A binder for this site on a DUF2007 domain-containing protein from Bacteroidales faces several kinds of chemistry at once: a strand with backbone groups available for hydrogen bonding, helices bearing nonpolar side chains, and charged loops. Covering the nonpolar surface is favourable, but any polar group stripped of water needs a new partner. The binder here is a nanobody of 120 residues, and both chains are numbered sequentially rather than by an antibody convention.

Target sequence: MAEELKTVAKFDNAMSAHITAGMLNENGIPAAVFGENSSYVSLNYVDPVEVKVNAADYDAAMALINSNDR

Starting nanobody: EVQLVESGGGLVQPGGSLTLSCAASGSISGIRIMAWYRQAPGKKRELVAEIGRRGRAYYMDSVKGRFTISRDNAKNSVYLQMNSLRAEDTAVYYCAALQLIGDITFKTHWGQGTLVTVSS

The predicted pose of the binder on its target:
Amino acid sequence: MAEELKTVAKFDNAMSAHITAGMLNENGIPAAVFGENSSYVSLNYVDPVEVKVNAADYDAAMALINSNDR
Amino acid sequence: EVQLVESGGGLVQPGGSLTLSCAASGSISGIRIMAWYRQAPGKKRELVAEIGRRGRAYYMDSVKGRFTISRDNAKNSVYLQMNSLRAEDTAVYYCAALQLIGDITFKTHWGQGTLVTVSS
Repeated sequence: MAEELKTVAKFDNAMSAHITAGMLNENGIPAAVFGENSSYVSLNYVDPVEVKVNAADYDAAMALINSNDR
Repeated sequence: EVQLVESGGGLVQPGGSLTLSCAASGSISGIRIMAWYRQAPGKKRELVAEIGRRGRAYYMDSVKGRFTISRDNAKNSVYLQMNSLRAEDTAVYYCAALQLIGDITFKTHWGQGTLVTVSS
């Protein structure tokens, strides 16, 4: 099933997650943010904020994330 | 543990300039992103700018063209040049470092903050 989502990054804040998702989208990889608190940005968030992509894009997304931050 | 030490905050008039500095030390392996956040009284902490190890920077819209983030990897330091300062830039500015601590998990480390006051 081409719609299986996989997590490519976990953050303790929503803003970093959205920036990462935006970078992936700008590079042609559809990405979405999960687990954010839409009313708040909380640095003490119990669950991480996750960036997810389609499983088929996992390797490409990981390569972009690691390349940009290395 | 990661230690972040900020400097450069102060009182400045509108239209003025300040440079903030932050040095990282300790267990700094895995730090991928360094950033500046700010928090005005009664408001949520917000990202101002961030920079990756290769110098790719991201800015919030309200500071684009006025603020410049830069990084010296040899010194594990990040800087924020703030020009054309406005009253709305008044806040405590926090240095942050995003460290990769697992396969895909980042931990955010915070400095203690430095106050920037923009006032006549």

All structures and outcomes described here come from computation, not experiment.

In the starting model, Ile104 and Phe106 of the binder's CDR3 form main-chain hydrogen bonds with target Lys10, and Thr108 bonds to target Asp12. Framework Tyr37 and Leu47 meet the helix carrying target Met15, Ser16 and Ile19, while CDR2 reaches target Ile19, Glu26 and Ser67. Each mutant is made from the parent, meaning the best design so far, and its substitutions are carried forward only if it improves on that parent.

Given Y58M/I104F/F106K, the mutant is expected to fall far short of the parent in binding the target. No reliable pose emerges, so the new contacts are unknown. Binder Ile104 and Phe106 both lie along the target strand in the parent, and disturbing them together plausibly undermines that pairing, although no single substitution can be blamed.

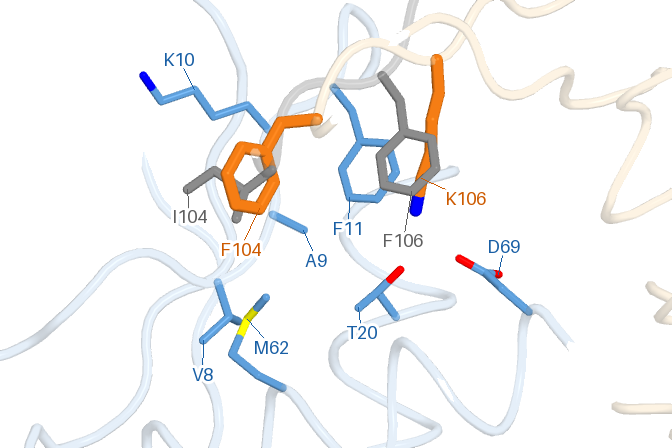
I104F and F106K near target Val8, Lys10, Phe11 and Met62, with old side chains in gray, new ones in orange and target residues in blue. Dashes in these pictures mark polar contacts in a single prediction; some don't hold up in repeat predictions, and the text doesn't count them.

With the parent as the baseline, R53L leaves predicted affinity about level. In CDR2, Arg53 only grazes the target's tail, Asn68 to Arg70, whereas leucine rests against Asn68. The positive charge apparently contributes little in this arrangement.

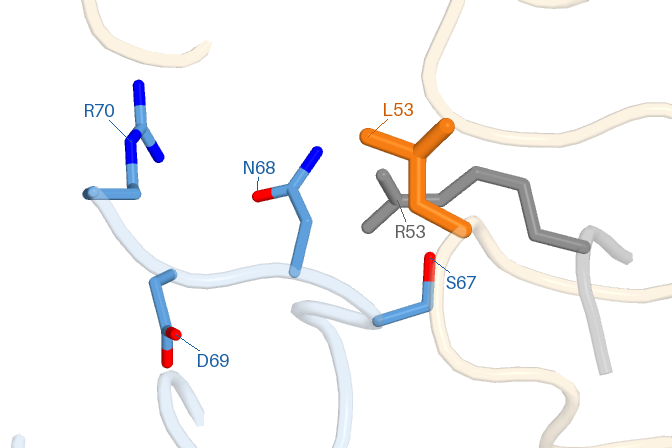
R53L beside target Ser67, Asn68, Asp69 and Arg70.

The binding prediction for I33V/R53K is essentially no change. Neither isoleucine nor valine at CDR1 position 33 makes lasting contact, and Lys53 leans on target Asp69. Both substitutions conserve the chemistry of the side chain, consistent with the neutral result.

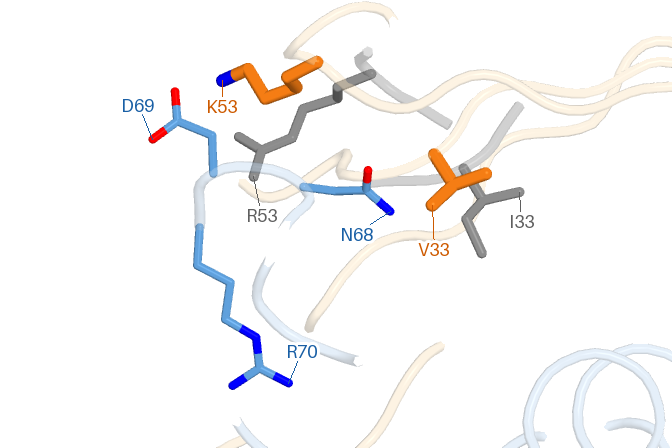
I33V and R53K with target Asn68, Asp69 and Arg70.

With E50V/Y58M, the mutant is expected to bind less well than the parent. In CDR2, Val50 touches target Ile19 as glutamate does, and Met58 reaches target Gly22, Met23 and Glu26, where tyrosine has no stable partner. Further contacts appear elsewhere, so the contacts alone do not explain the decline.

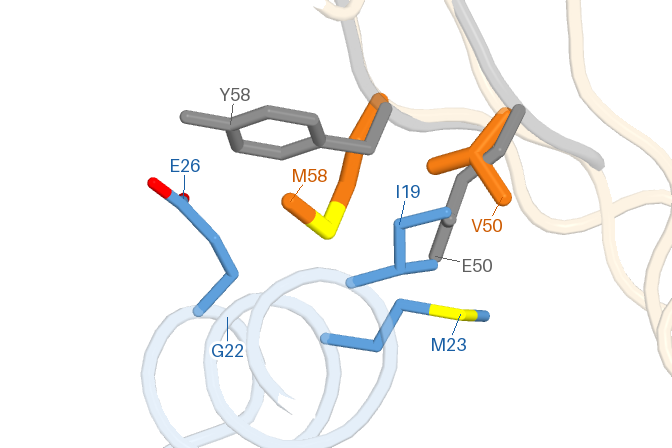
E50V and Y58M near target Ile19, Gly22, Met23 and Glu26, with the old binder superposed on the new pose.

Relative to the parent, F106Y raises predicted affinity. This CDR3 residue keeps its main-chain bond to target Lys10 and its ring against Phe11, while the added hydroxyl bonds to target Asp69. Binder Arg54 and Arg56 also gain contact with the tail. The likely benefit is a polar link added at no cost to aromatic packing, and this mutant becomes the parent.

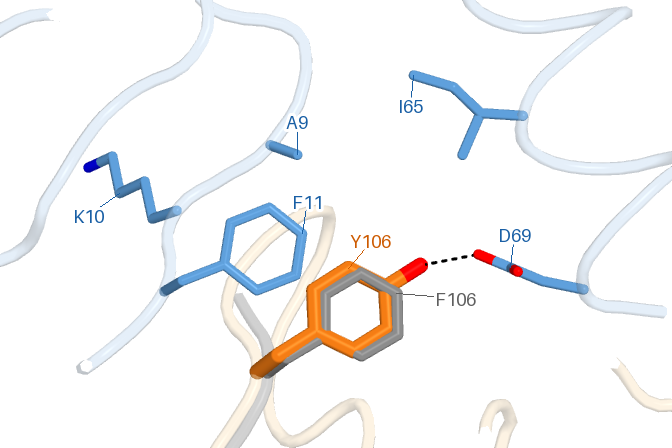
F106Y among target Ala9, Lys10, Phe11, Ile65 and Asp69.

The computed verdict on R32G/L98E is a gain in binding. In CDR1, Arg32 forms a salt bridge with target Asp69 but lies near the like charge of Arg70, and glycine removes both interactions. In CDR3, Leu98 touches target Phe11, whereas Glu98 hydrogen-bonds to Ser16 and pairs with Arg70. A better electrostatic setting for target Arg70 may explain the gain, although the two effects are not separated here. Both substitutions pass into the parent.

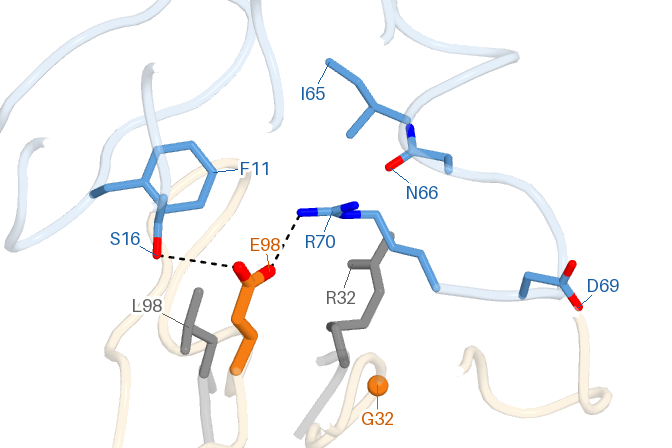
R32G and L98E with target Phe11, Ser16, Asp69 and Arg70.

Given I104E, binding is expected to fall below that of the parent. Binder Ile104 spans target Thr7 to Lys10. Glutamate keeps the main-chain bond, touches target Val8 and Met62 and hydrogen-bonds to target Tyr58, but covers less of the strand. The new bond probably fails to repay the cost of placing a carboxylate on a largely nonpolar patch.

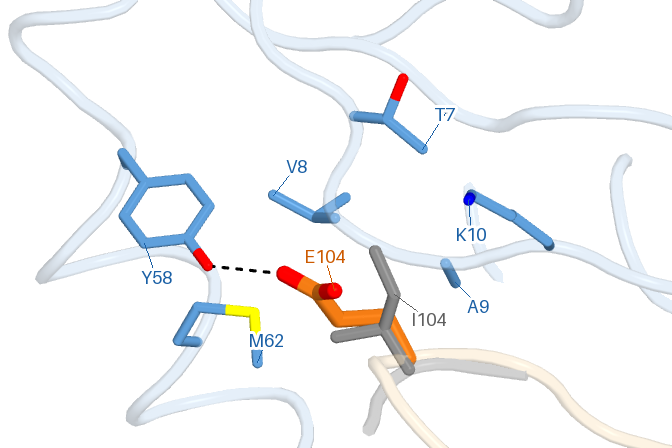
I104E against target Thr7 to Lys10, Tyr58 and Met62.

Taking the parent as the baseline, G55K/I104F/Y106W lowers predicted affinity. CDR2 position 55 stays out of steady contact, and Phe104 meets the same strand residues as isoleucine. Trp106 retains target Lys10 and Phe11 but exchanges Ala9 for Arg70. The larger rings may fit the strand less well, though such similar contacts leave the cause uncertain.

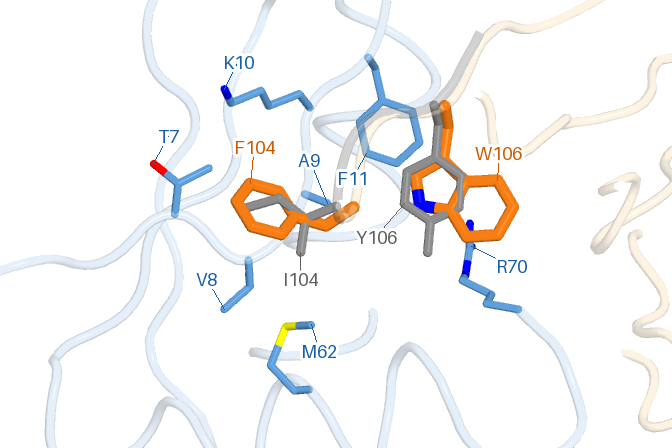
I104F and Y106W along target Thr7 to Phe11, with Met62 and Arg70.

For I33V, the binding prediction is little or no change. Valine touches target Arg70 just as isoleucine does, so the extra carbon seems dispensable. Salt bridges appear from binder Glu50 to target Arg70 and from binder Arg54 to target Asp69, yet bring no clear benefit, and the parent stands.

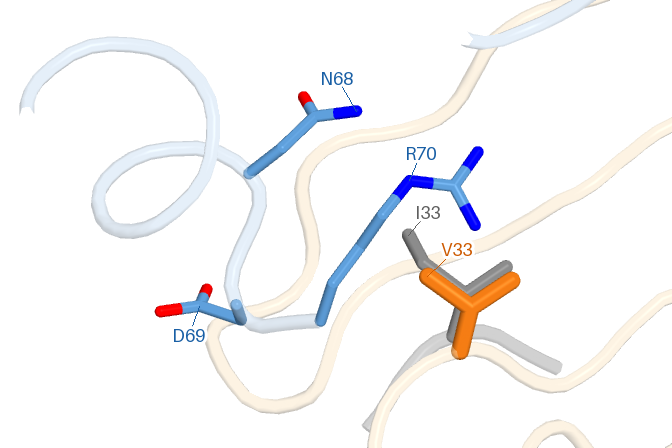
I33V beside target Asn68, Asp69 and Arg70.

Carrying G32R/I33V/R54T, the mutant is expected to surpass the parent in binding. The restored Arg32 meets target Asp69, Val33 touches both Asp69 and Arg70, and Thr54 gives up the contact that arginine makes with Asn68. Around them, binder Arg53 gains a salt bridge and a backbone hydrogen bond with Asp69, and binder Glu50 pairs with Arg70. Since I33V alone is neutral, the gain probably needs one or both of the other substitutions, perhaps to let the tail settle between complementary charges. All three are carried forward.

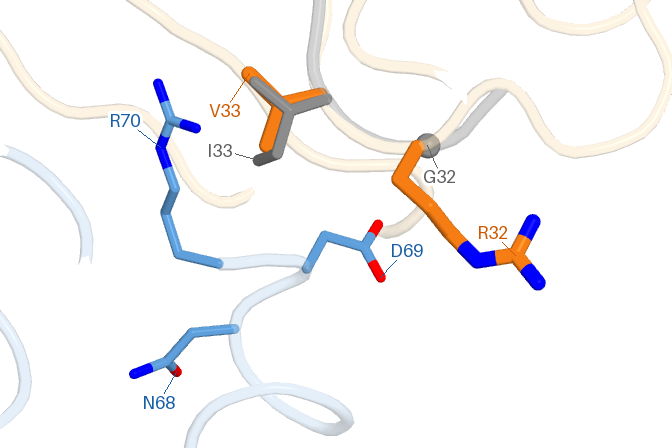
G32R and I33V with target Asn68, Asp69 and Arg70.

Against this new parent, T105Q keeps predicted affinity near baseline. Threonine and glutamine both lie against target Lys10, which suggests that this CDR3 position accepts neutral polar side chains of either length.

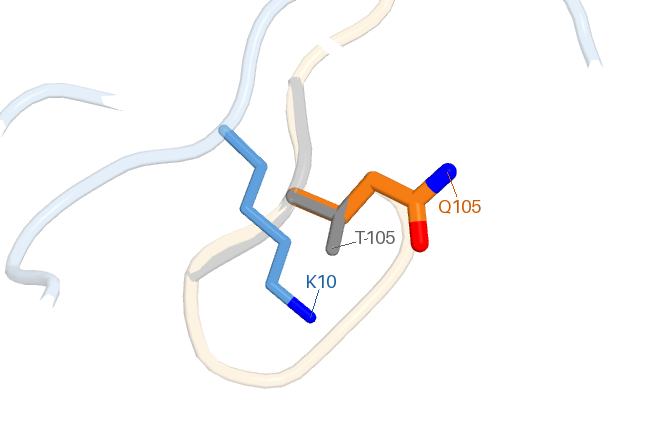
T105Q next to target Lys10.

The modelled result for R56S/I104M/T108Y is a large loss of binding. Ser56 lacks the hydrogen bonds that arginine makes to target Asn68, and Met104 covers less of the strand. Tyr108 abandons threonine's bonds to target Asp12, Asn13 and Ser16 to lie against Phe11, Ser16 and Ile19. The pose shifts, probably because several anchoring points are altered together.

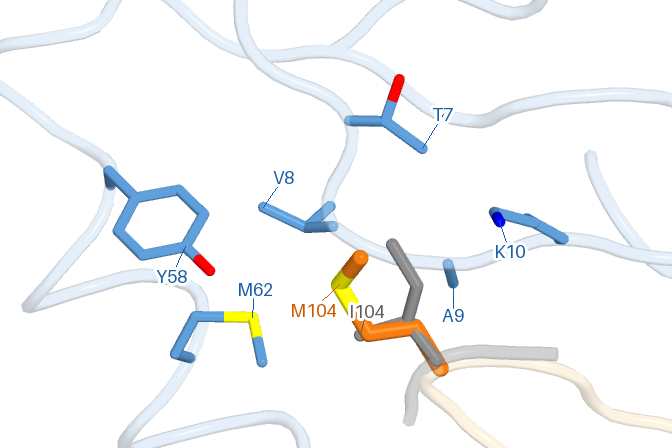
I104M near target Thr7 to Lys10, Tyr58 and Met62.

Given I28V/E98L, the mutant is expected to bind far more weakly than the parent. Leu98 returns to target Phe11 and forfeits both the hydrogen bond to Ser16 and the salt bridge to Arg70. Because CDR1 position 28 has no stable contact in either form, removal of the carboxylate is the likelier cause.

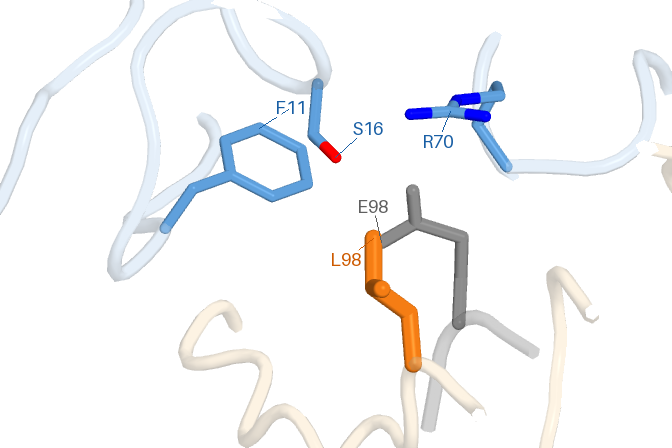
E98L among target Phe11, Ser16 and Arg70.

Compared with the parent, V33K/R56T/T108Q sharply lowers predicted affinity. Lys33 keeps contact with target Asp69 but not Arg70, Thr56 no longer holds Asn68, and Gln108 retains the backbone bond to Asp12 without those to Asn13 and Ser16. The salt bridges of binder Glu50 and Arg53 also disappear. Polar contacts thus erode at both the loop and the tail, and the share due to each substitution is unknown.

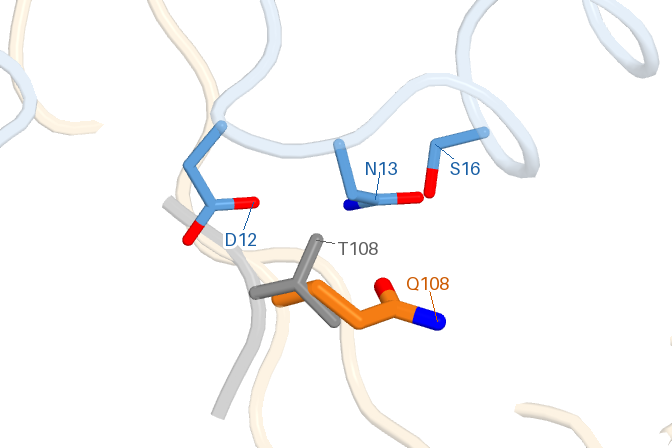
T108Q beside target Asp12, Asn13 and Ser16.

The binding prediction for E50Y/I104L/T108Y is a severe loss. The mutant cannot be placed on the target with confidence. In the parent, these positions supply a salt bridge to target Arg70, cover for the strand, and hydrogen bonds around target Asp12. Bulky tyrosines might disrupt the polar sites, but there is no dependable structure to show it.

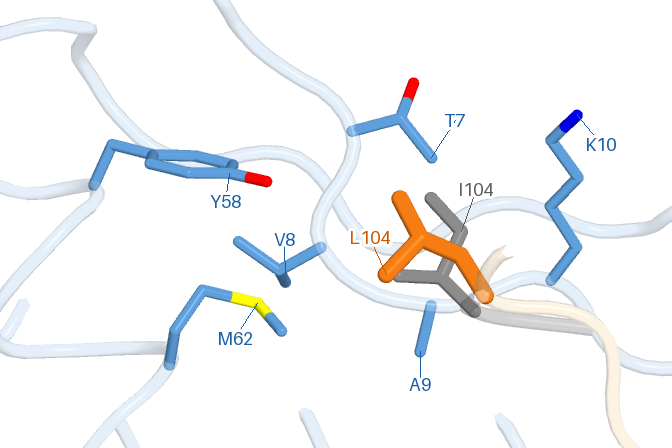
I104L with target Thr7 to Lys10, Tyr58 and Met62.

With R56P, the mutant is expected to fall short of the parent in binding. Binder Arg56 hydrogen-bonds to the backbone and side chain of target Asn68, whereas proline has no donor and makes no lasting contact. The bridge from binder Glu98 to target Arg70 is lost too. Arg56 may therefore help position the whole tail, although proline could also distort CDR2.

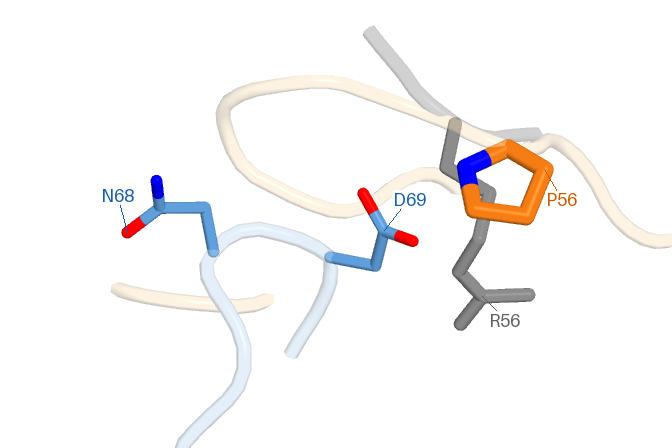
R56P near target Asn68 and Asp69.

From the parent's baseline, I28V/T54R/E98L greatly reduces computed affinity. Val28 remains away from the interface, and Leu98 again trades target Ser16 and Arg70 for Phe11. Unlike threonine, Arg54 touches target Arg70 and bonds to its main chain, but binder Arg53 loses its bonds to target Asp69. This alternative hold on the tail does not appear to make up for the missing Glu98.

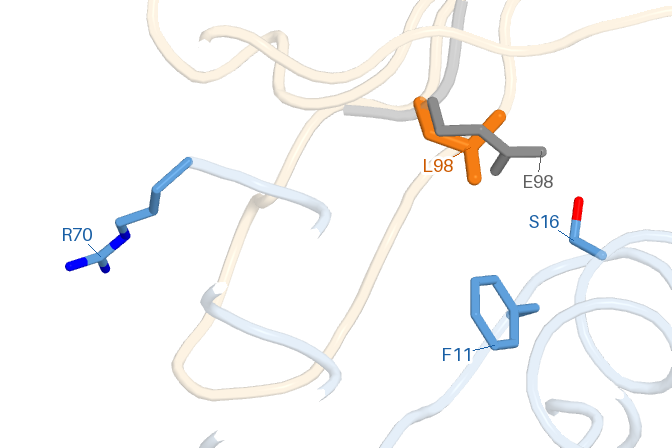
E98L in the triple mutant, with target Phe11, Ser16 and Arg70.

For G52Y/T105Q, the prediction is a large drop in binding. In CDR2, Gly52 only brushes target Asp69, while tyrosine lies against Asn68. Binder Glu50 loses its bridge to target Arg70, and target Asp69 loses its Val33 contact and its backbone bond with Arg53. Gln105 still touches target Lys10 and is neutral on its own, so the likely cause is the new ring crowding the tail.

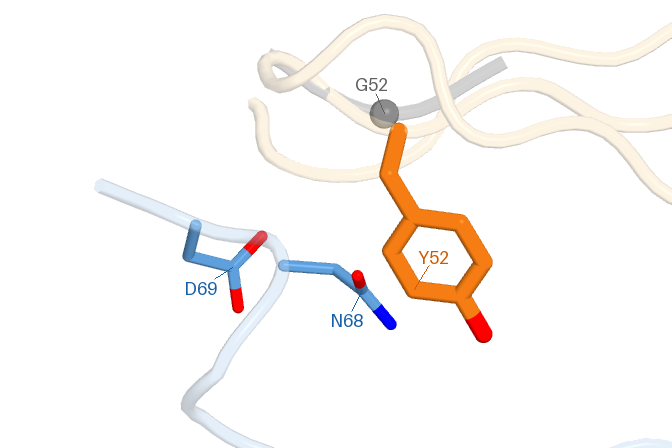
G52Y beside target Asn68 and Asp69.

Given R56F/E98K/I101L, binding is expected to be much weaker than the parent's. Phe56 cannot reproduce arginine's hydrogen bonds to target Asn68. Lys98 loses the bond to target Ser16 and reverses the charge that pairs with Arg70, and the binder's Glu50 bridge goes as well. CDR3 position 101 has no steady contact before or after, which points to the other two substitutions without distinguishing them.

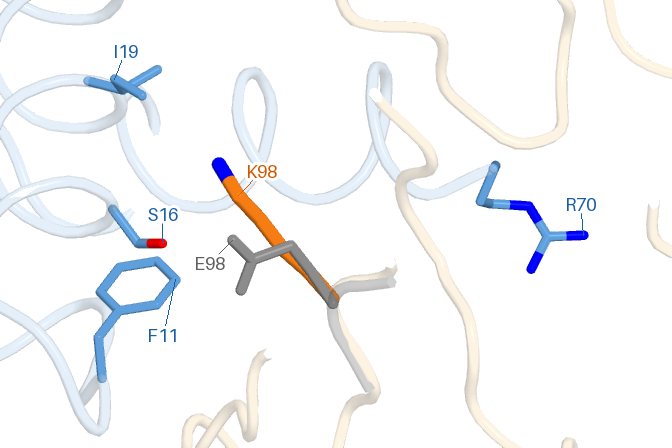
E98K among target Phe11, Ser16, Ile19 and Arg70.

The best design overall is therefore the parent established by G32R/I33V/R54T. It differs from the start by I33V/R54T/L98E/F106Y, has a confidently modelled interface, and is predicted to bind far better than the starting nanobody.

Final nanobody: EVQLVESGGGLVQPGGSLTLSCAASGSISGIRVMAWYRQAPGKKRELVAEIGRTGRAYYMDSVKGRFTISRDNAKNSVYLQMNSLRAEDTAVYYCAAEQLIGDITYKTHWGQGTLVTVSS

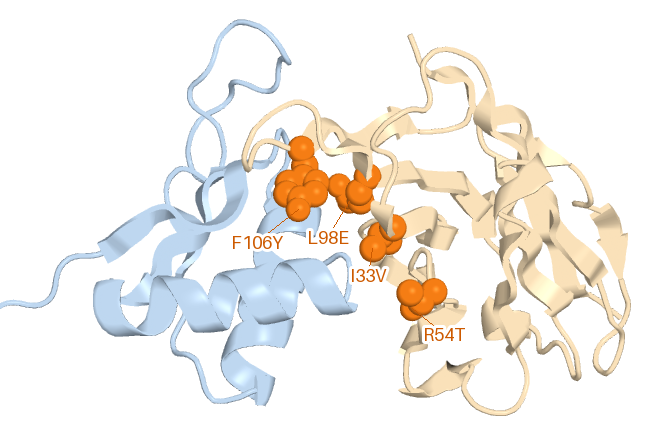
The whole final complex, with the target in pale blue, the binder in pale orange and the side chains that differ from the start as orange spheres.

The predictions favor a binder whose CDR3 pairs with the target backbone at Lys10. Isoleucine suits position 104, where it covers target Thr7 to Lys10 and Met62. Glutamate there is unfavourable, and the other replacements occur only in combinations that fare poorly. Tyrosine is preferred to phenylalanine at 106, against target Ala9 and Phe11, although its bond to Asp69 does not persist in the final model. A small hydroxyl-bearing residue, Thr108, appears to suit target Asp12, Asn13 and Ser16. Binder Lys107 adds a salt bridge to Asp12, while framework Tyr37, Arg45, Leu47 and Trp110 together cover target Met15 and Ile19.

At the target's tail, the predictions favor complementary charges and hydrogen-bond donors: binder Glu98 and Glu50 for target Arg70, binder Arg53 for target Asp69, and binder Arg56 for target Asn68. Position 33 accepts isoleucine or valine and position 105 threonine or glutamine, while position 52 seems to need a very small residue. The changes to avoid are a leucine or lysine in place of Glu98, loss of the donors at 56, a negative charge at 104 and, on the evidence of combined substitutions, added bulk at 52 or 108.